# Reading a nanobody interface on the ATP synthase epsilon subunit

What does a binder do with a glutamate that stands out on an exposed loop, with another acid on either side? That residue anchors one end of this site. The target is ATP synthase F0F1 subunit epsilon, part of the enzyme's rotating central stalk, and the binder is a nanobody.

Target sequence: MKIKIVTPYKIVEFNNAKLIVFKTVEGEMGVLDKRAPIITKLAISDVRIQTEEGEEKLKVIDGFLHCDGNSNVVILTEEVGKPEEFDPHKFRKEE

Starting nanobody sequence: QVQLQESGGGLVMTGGSLRLSCAVSGRTFSLYGMAWFRQAPGKEREFVSGMSRSGSATYSADSVKDRFTISRDKTKNTVYLQMNSLKPEDTAVYYCAATKGRSILGLGYPSEQDYWGQGTQVTVSS

Backbone model:
């Protein structure tokens, strides 16, 4: 599974990911290779990506996840960072 | 115990291409996250592109994402930066760096690098 995370300032690519776990407004969700197509809005949360090297944790701020069902996942977000660099309360979506 | 030696810099015209090499000696590059940084005169060292230990993940600054490609050759224990569509603002000293850290975003922080090369000059003229 290929995962591409795009922000205005950086791009992170994973070319052989096994699983991505992320949070939507309705709860936590995971995508495995060759799943049905999905487009969903992301909550501010940790995104977990499992690769041959282990688990990578990234924090995202809002945005969208698109899975095309052909093992391609794209995340469009305003910012991606290390979880410890983000204040979740400061980025929490208010109603 | 790890030594990094950059090569492949030089003078090139706008729109041209260069390939930088970072030869890794002492240990295999597969033990490290590998990254390229650059520093233009009067500016701070900035992240360009990096690759995880296995090569399964890459990280690039937006300013180079469609023009620069990081790659590697296990046989030569060498990491490359292919630079295409070069612009005058790409003029800088380019540094190879290696980190024991496992975070893909950690590649972007100079303070997380354990080893540095000496740098190679890239000059892009109009």
């Amino acid at each position: 599974m290929k995962i591409k995370i795009v922000t205005p300032y950086k791009i992170v690519e994973f070319n052989n990911a096994k699983l991505i776990v992320f949070k939507t407004v309705e709860g936590e969700m995971g995508v495995l290779d060759k799943r049905a197509p999905i487009i969903t809005k992301l909550a501010i949360s940790d995104v977990r990506i499992q690769t041959e090297e282990g688990e990578e944790k990234l924090k995202v701020i809002d945005g969208f996840l698109h899975c095309d069902g052909n093992s391609n996942v794209v995340i469009l977000t305003e910012e991606v960072g290390k979880p410890e660099e983000f204040d979740p309360h400061k980025f929490r979506k208010e109603e | 115990q790890v030594q990094l030696q950059e090569s492949g810099g030089g003078l090139v015209m706008t729109g041209g291409s260069l390939r930088l090499s970072c030869a890794v000696s002492g240990r295999t590059f597969s033990l490290y996250g590998m990254a390229w940084f650059r520093q233009a005169p009067g500016k701070e060292r900035e992240f360009v592109s990096g690759m995880s230990r296995s090569g399964s993940a890459t990280y690039s600054a937006d300013s180079v994402k469609d023009r620069f490609t990081i790659s590697r050759d296990k046989t030569k224990n060498t990491v490359y930066l292919q630079m295409n569509s070069l612009k005058p603002e790409d003029t800088a000293v380019y540094y190879c760096a290696a980190t024991k850290g496992r975070s893909i975003l950690g590649l972007g922080y100079p303070s997380e690098q354990d080893y540095w090369g000496q740098g190679t000059q890239v000059t892009v003229s109009s």

Numbers run sequentially along each chain, not by an antibody scheme. The structures are computed, and so are the outcomes: each binding label rests on how a predicted interface scores, not on a measurement. Whether any of these designs really binds is unknown.

The glutamate is the target's Glu53. In the starting model, the binder's Ser52, Ser54 and Arg102 all hydrogen-bond to it. Next to this acidic loop, the second CDR of the binder (CDR2) runs along a target strand, and the backbones of binder residues 56, 58, 60 and 62 pair with target residues Asn15, Glu13, Ile11 and Tyr9. On the far side, CDR3 sets Leu105 against the target's Leu58, Val80, Gly81 and Lys82, while the binder's Glu112 forms a salt bridge with Lys82. The starting design is the first baseline, and each round is compared with the baseline of the moment.

## Round 1: CDR2 and CDR3 together

Q: What do asparagine in place of Arg53, tyrosine in place of Ser56 and tyrosine in place of Leu105 do as a set?

A: The set is predicted to bind far worse, so the baseline stands. Arg53 only grazes the target's Glu53, but Ser56 pairs with Asn15 through its backbone and Leu105 sits in the Leu58–Lys82 patch. The model gives no reliable placement for the new residues, so the contacts cannot say which swap does the harm.

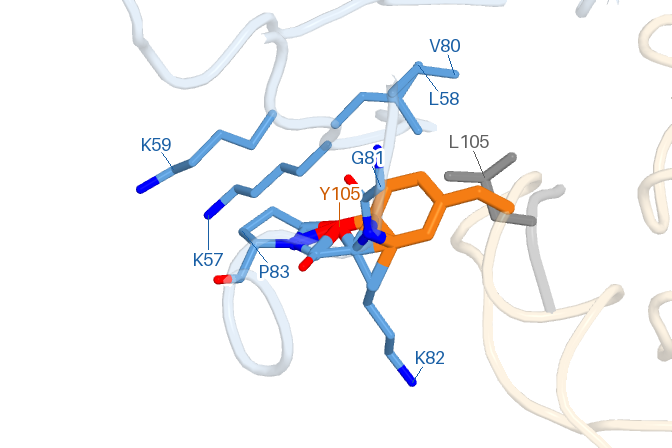
Tyrosine in place of the binder's Leu105, near the target's Leu58, Val80, Gly81 and Lys82; the old side chain is gray, the new one orange and the target's residues blue. Each close-up shows one of several predicted models, with close polar atoms joined by dashes; some don't hold up in repeat predictions, and the text doesn't count them.

## Round 2: Thr58 and Ser103

Q: What follows from valine in place of Thr58 in CDR2 and glutamine in place of Ser103 in CDR3?

A: The modelled interaction gets stronger, and this pair becomes the baseline. Val58 keeps the backbone pairing with the target's Glu13. Ser103 has only slight contact with the target, whereas Gln103 lies against Lys82 and hydrogen-bonds to Glu84. The longer polar side chain may help by reaching these charged residues, though the two swaps are not tested apart.

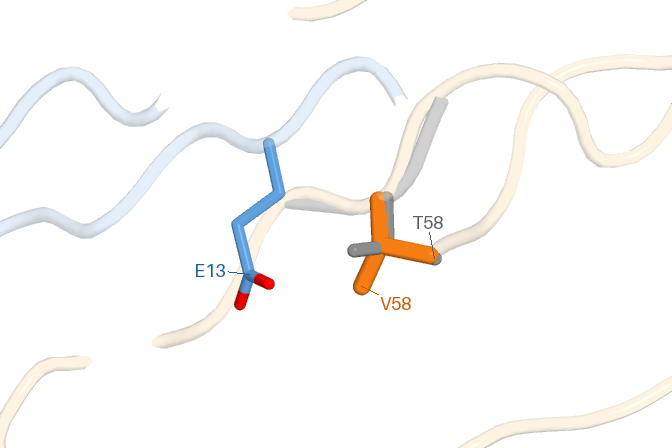
Valine in place of the binder's Thr58, beside the target's Glu13.

## Round 3: Ser54

Q: How does CDR2 take proline in place of Ser54?

A: Badly: the swap is predicted to weaken binding by a large margin, and the baseline stays. Ser54 hydrogen-bonds to the target's Glu52 and Glu53, and its backbone also bonds to Glu53. Pro54 still rests against Glu53 but makes none of those bonds, probably because it has no hydroxyl and a constrained backbone. Hydrogen bonds from Ser52 to Glu53 and from Gln103 to Glu84 vanish too.

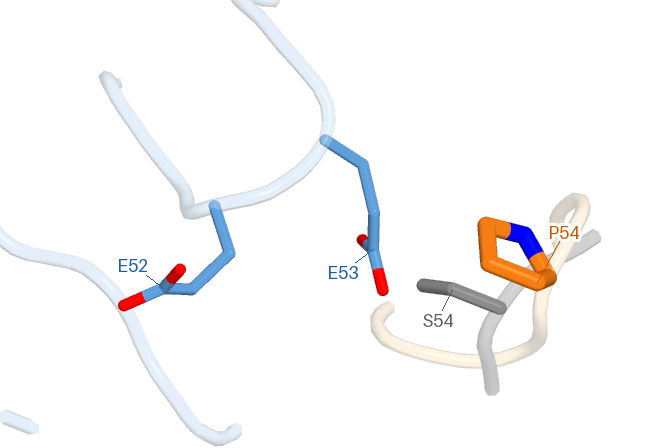
Proline in place of the binder's Ser54, facing the target's Glu52 and Glu53.

## Round 4: Tyr59

Q: Can a larger aromatic, tryptophan in place of Tyr59, serve at the end of CDR2?

A: The predicted effect is strongly negative, and the baseline is unchanged. Tyr59 lies against the target's Lys10 and Val12, while Trp59 has no dependable position in the model. The extra bulk may be more than this spot accepts.

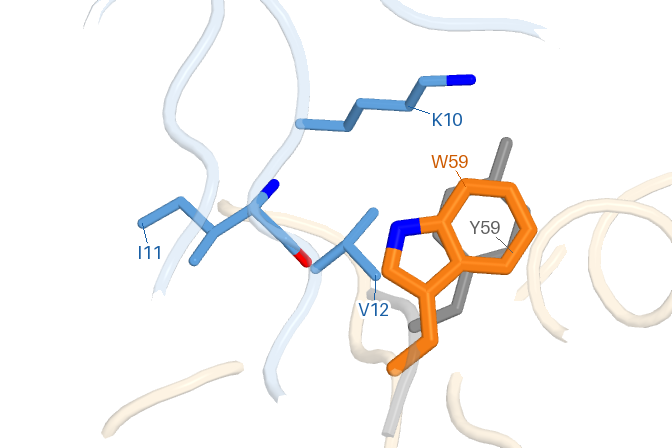
Tryptophan in place of the binder's Tyr59, near the target's Lys10, Ile11 and Val12.

## Round 5: Tyr59 again

Q: And what of a smaller, non-aromatic side chain, leucine in place of Tyr59?

A: This one is predicted to bind better and becomes the baseline. Leu59 keeps its contact with the target's Lys10 but gives up Val12, while the binder's Asp62 gains contact with Ile11. Set beside the tryptophan result, this suggests that a compact side chain suits the position.

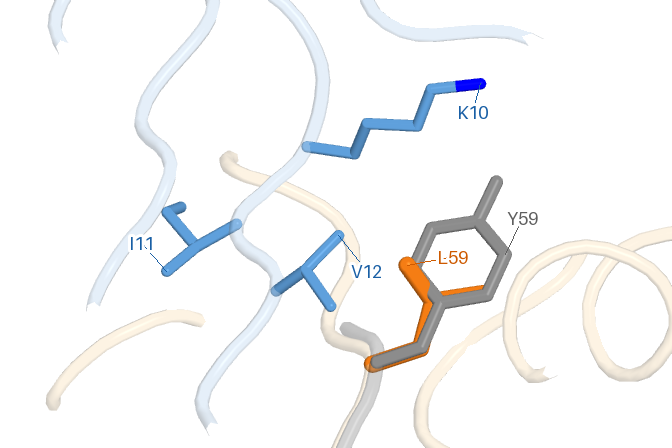
Leucine in place of the binder's Tyr59, near the target's Lys10, Ile11 and Val12.

## Round 6: three positions in two loops

Q: What happens with glycine in place of Ser56, phenylalanine in place of Arg102 and phenylalanine in place of Tyr109?

A: The modelled interaction gets much weaker, and the baseline holds. Gly56 keeps the backbone pairing with the target's Asn15 but loses the side chain's hydrogen bond to Glu53. Phe102 grazes Glu56 alone, where Arg102 also touches Glu53, and Phe109 drops the contact Tyr109 makes with Lys82. Lost polar groups may contribute, but nothing here separates the three swaps.

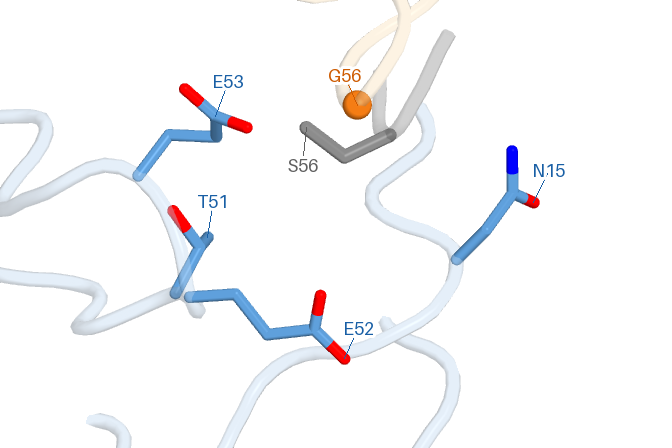
Glycine in place of the binder's Ser56, near the target's Asn15, Glu52 and Glu53.

## Round 7: Arg102

Q: What does serine in place of Arg102 change on its own?

A: Almost nothing: predicted binding is about level, and the baseline is kept. Arg102 touches the target's Glu53 and Glu56 only lightly, and Ser102 keeps just the light touch on Glu56. So marginal a contact probably has little to lose.

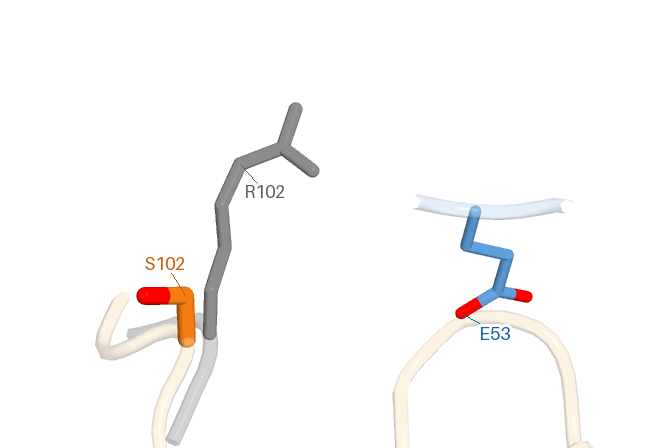
Serine in place of the binder's Arg102, near the target's Glu53.

## Round 8: Tyr109

Q: What if the side chain in CDR3 is removed, with glycine in place of Tyr109?

A: The swap is predicted to bind worse, so the baseline remains. Tyr109 lies against the target's Lys82, and Gly109 has no lasting contact at all. Without a side chain, it presumably has nothing to offer the lysine.

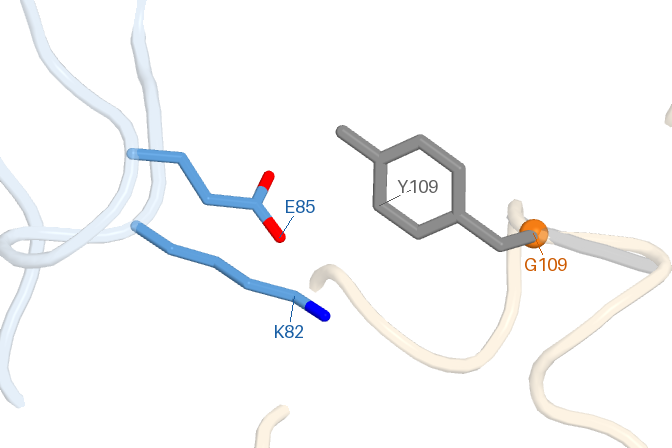
Glycine in place of the binder's Tyr109, near the target's Lys82 and Glu85.

## Round 9: Arg53

Q: Does one positive charge do the work of another when lysine takes the place of Arg53?

A: It seems so: the predicted effect is neutral, and the baseline stays put. Both side chains only brush the target's Glu53, and the positive charge facing that acid is preserved.

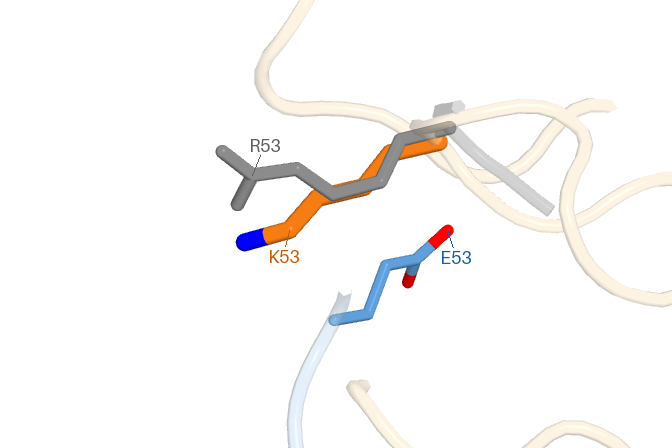
Lysine in place of the binder's Arg53, near the target's Glu53.

## Round 10: one swap in each CDR

Q: What comes of glutamate in place of Leu31, asparagine in place of Ser52 and glutamate in place of Pro110?

A: Together they are predicted to strengthen binding, and they form the baseline from here on. Only residue 52 touches the target: Ser52 hydrogen-bonds to Glu53, whereas Asn52 rests against it. Ser56 also loses its hydrogen bond to Glu53. The contacts do not explain the gain, and it cannot be assigned to any one swap.

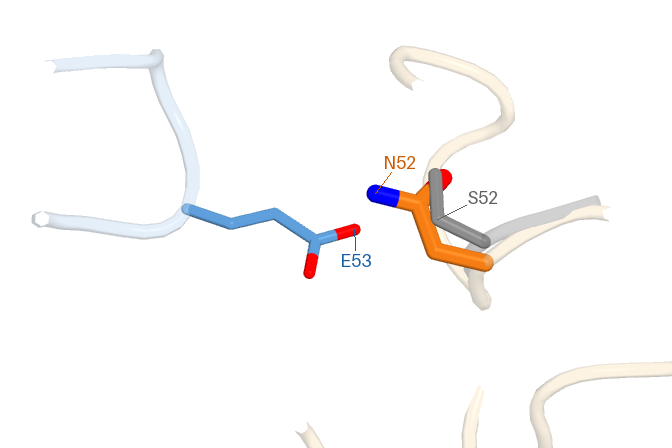
Asparagine in place of the binder's Ser52, near the target's Glu53.

## Round 11: bulk in CDR2

Q: How do phenylalanine in place of Asn52, tyrosine in place of Gly55 and threonine in place of Ser56 fare together?

A: They are predicted to bind far worse, and the baseline survives. Phe52 leaves the target's Glu53 for a slight touch on Glu56, and Ser54 loses its backbone bond to Glu53. Yet Tyr55 and Thr56 keep their backbone bonds to Asn15, and Thr56 gains a hydrogen bond to Glu53. Two added aromatics may crowd the loop, but the contacts alone do not account for so large a drop.

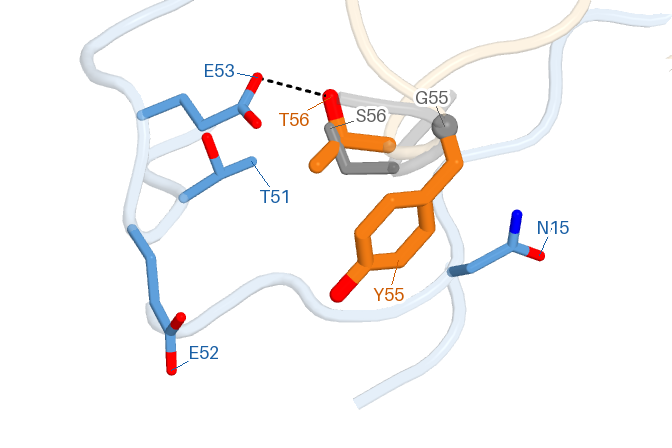
Threonine in place of the binder's Ser56 and tyrosine in place of Gly55, near the target's Asn15, Glu52 and Glu53.

## Round 12: the paired strand and Tyr109

Q: What is the effect of glutamate in place of Ser56, proline in place of Val58 and asparagine in place of Tyr109?

A: Predicted binding falls sharply, leaving the baseline as it is. In the baseline, Ser56 and Val58 pair through their backbones with the target's Asn15 and Glu13, and Tyr109 meets Lys82 and Glu85. None of the replacements is placed with confidence. Proline is a poor partner in strand pairing, which may be part of the trouble, but the swaps are not separated.

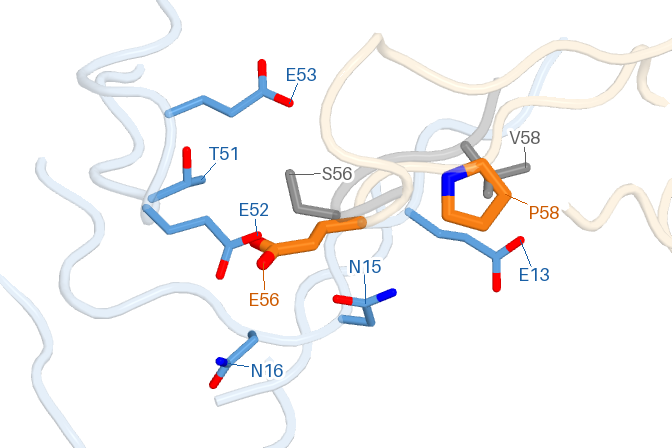
Glutamate in place of the binder's Ser56 and proline in place of Val58, laid onto the earlier design's pose, near the target's Glu13, Asn15, Glu52 and Glu53.

## Round 13: added positive charge

Q: With acids all around, what do arginine in place of Ser54 and lysine in place of Gln103 bring?

A: The pair is predicted to weaken binding, and the baseline carries on. Arg54 keeps the backbone bond to the target's Glu53 but loses the serine side chain's hydrogen bonds to Glu52 and Glu53. Lys103 trades light touches on Glu56, Lys82 and Glu84 for light touches on Glu55 and Glu56. Charge alone does not seem to make up for the lost bonds.

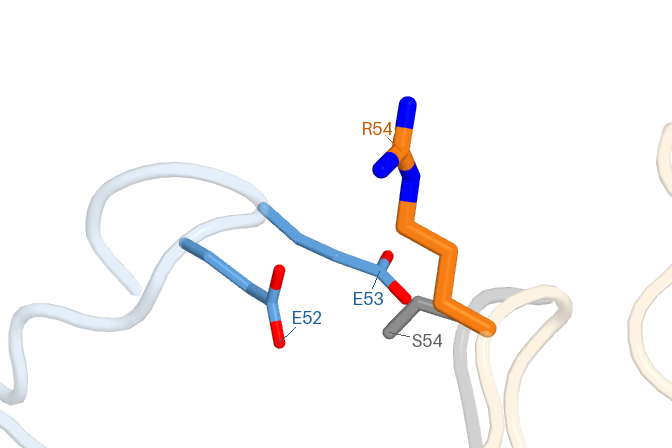
Arginine in place of the binder's Ser54, near the target's Glu52 and Glu53.

## Round 14: Arg53 and Ile104

Q: What if polarity is reversed at two places, with phenylalanine for Arg53 and serine for Ile104?

A: The modelled interaction gets weaker, and the baseline is retained. Arg53, which now forms a salt bridge with the target's Glu53, gives way to a ring that merely rests on that acid. Ser104 hydrogen-bonds to Glu56 but gives up the isoleucine's contact with Val12. A mismatch in polarity at either place could explain the loss.

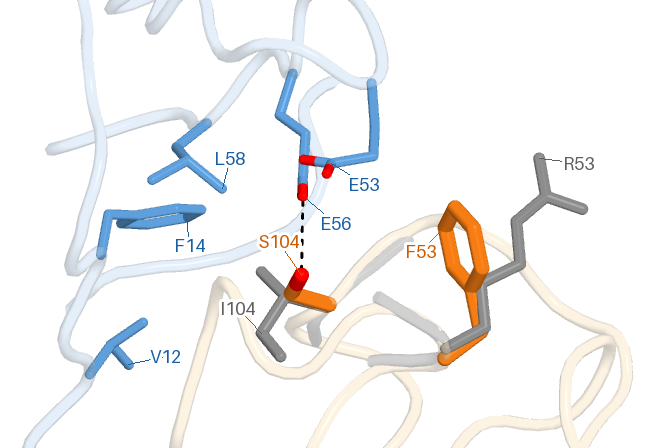
Serine in place of the binder's Ile104 and phenylalanine in place of Arg53, near the target's Val12, Glu53 and Glu56.

## Round 15: a charge at Tyr109

Q: Can an acid, aspartate in place of Tyr109, hold this position?

A: Predicted binding is essentially unchanged, and the baseline is not replaced. Tyr109 lies against the target's Lys82 and hydrogen-bonds to Glu85; Asp109 instead forms a salt bridge with Lys82. The opposite charge probably compensates for what the tyrosine gave.

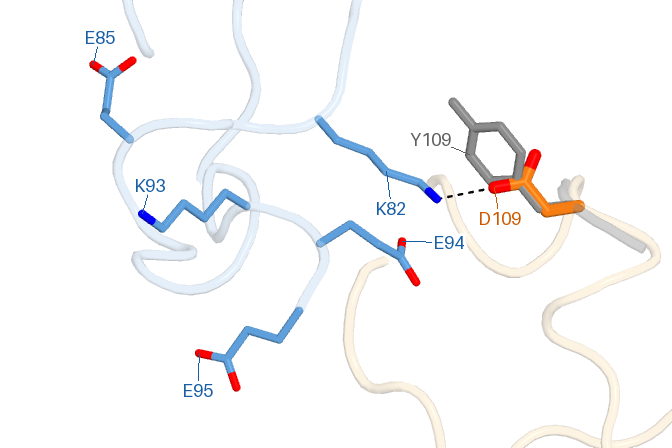
Aspartate in place of the binder's Tyr109, near the target's Lys82 and Glu85.

## Round 16: Ser54, Ser56 and Arg102

Q: Where do leucine in place of Ser54, lysine in place of Ser56 and lysine in place of Arg102 lead?

A: To a much weaker predicted interaction, and the baseline stands. Leu54 still touches the target's Glu53 but makes no hydrogen bonds to Glu52 or Glu53, as expected of a nonpolar side chain. Lys56 keeps its backbone pairing with Asn15 but leaves Glu52, and Gly55 loses its own bond to Asn15. Lys102 grazes Glu56 much as Arg102 does. The three effects remain entangled.

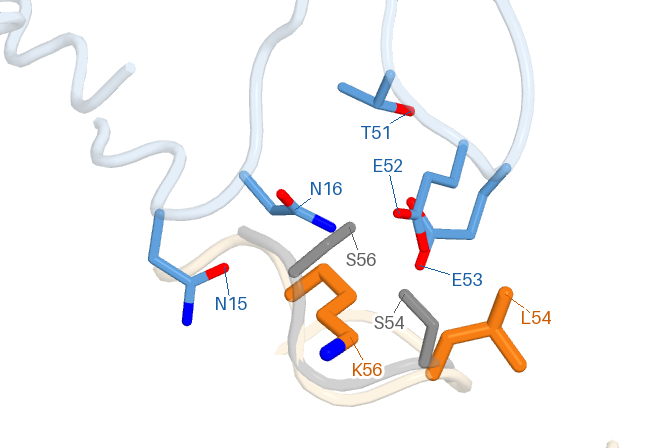
Lysine in place of the binder's Ser56 and leucine in place of Ser54, near the target's Asn15, Glu52 and Glu53.

## The design that remains

The overall best is the baseline set in round 10, which also carries the swaps from rounds 2 and 5. It is predicted to bind far better than the starting design, with moderate confidence in its modelled interface.

Final nanobody sequence: QVQLQESGGGLVMTGGSLRLSCAVSGRTFSEYGMAWFRQAPGKEREFVSGMNRSGSAVLSADSVKDRFTISRDKTKNTVYLQMNSLKPEDTAVYYCAATKGRQILGLGYESEQDYWGQGTQVTVSS

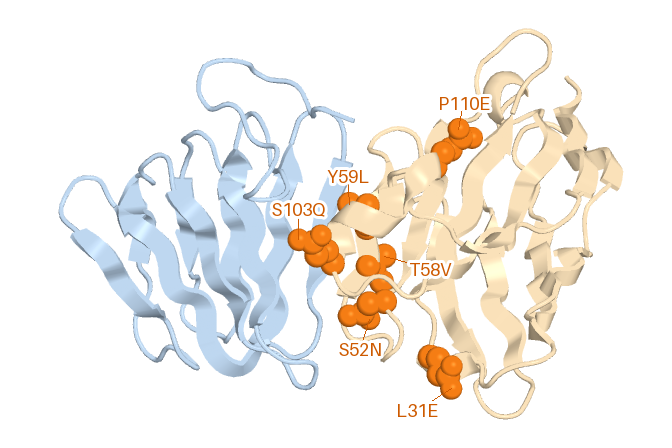
The whole final complex, with the target pale blue, the binder pale orange and the side chains that differ from the start shown as orange spheres.

## What this target wants from a binder

The predictions favor a small, hydrogen-bonding residue at binder position 54, facing the target's Glu52 and Glu53. Serine serves there; proline alone is strongly unfavorable, and arginine and leucine appear only in weakened combinations. At position 53, a positive charge suits Glu53, and lysine does as well as arginine.

Along the strand, the predictions favor keeping the backbone pairing of residues 56, 58, 60 and 62. Valine at 58 is compatible with it, while proline there belongs to a failed set. Every swap at Ser56 after the start sits in a losing combination, so keeping serine is the cautious choice. Position 59 favors compact leucine over tyrosine, and tryptophan is best avoided.

In CDR3, position 109 needs a side chain that can engage the target's Lys82: tyrosine and aspartate are predicted to be equivalent, and glycine is worse. Nonpolar residues at 104 and 105 fit their surroundings, though their replacements were tried only alongside other swaps. Position 102 tolerates serine, so it seems to carry little. The gains that came with changes at 31, 52, 58, 103 and 110 belong to their sets, and which members matter remains open.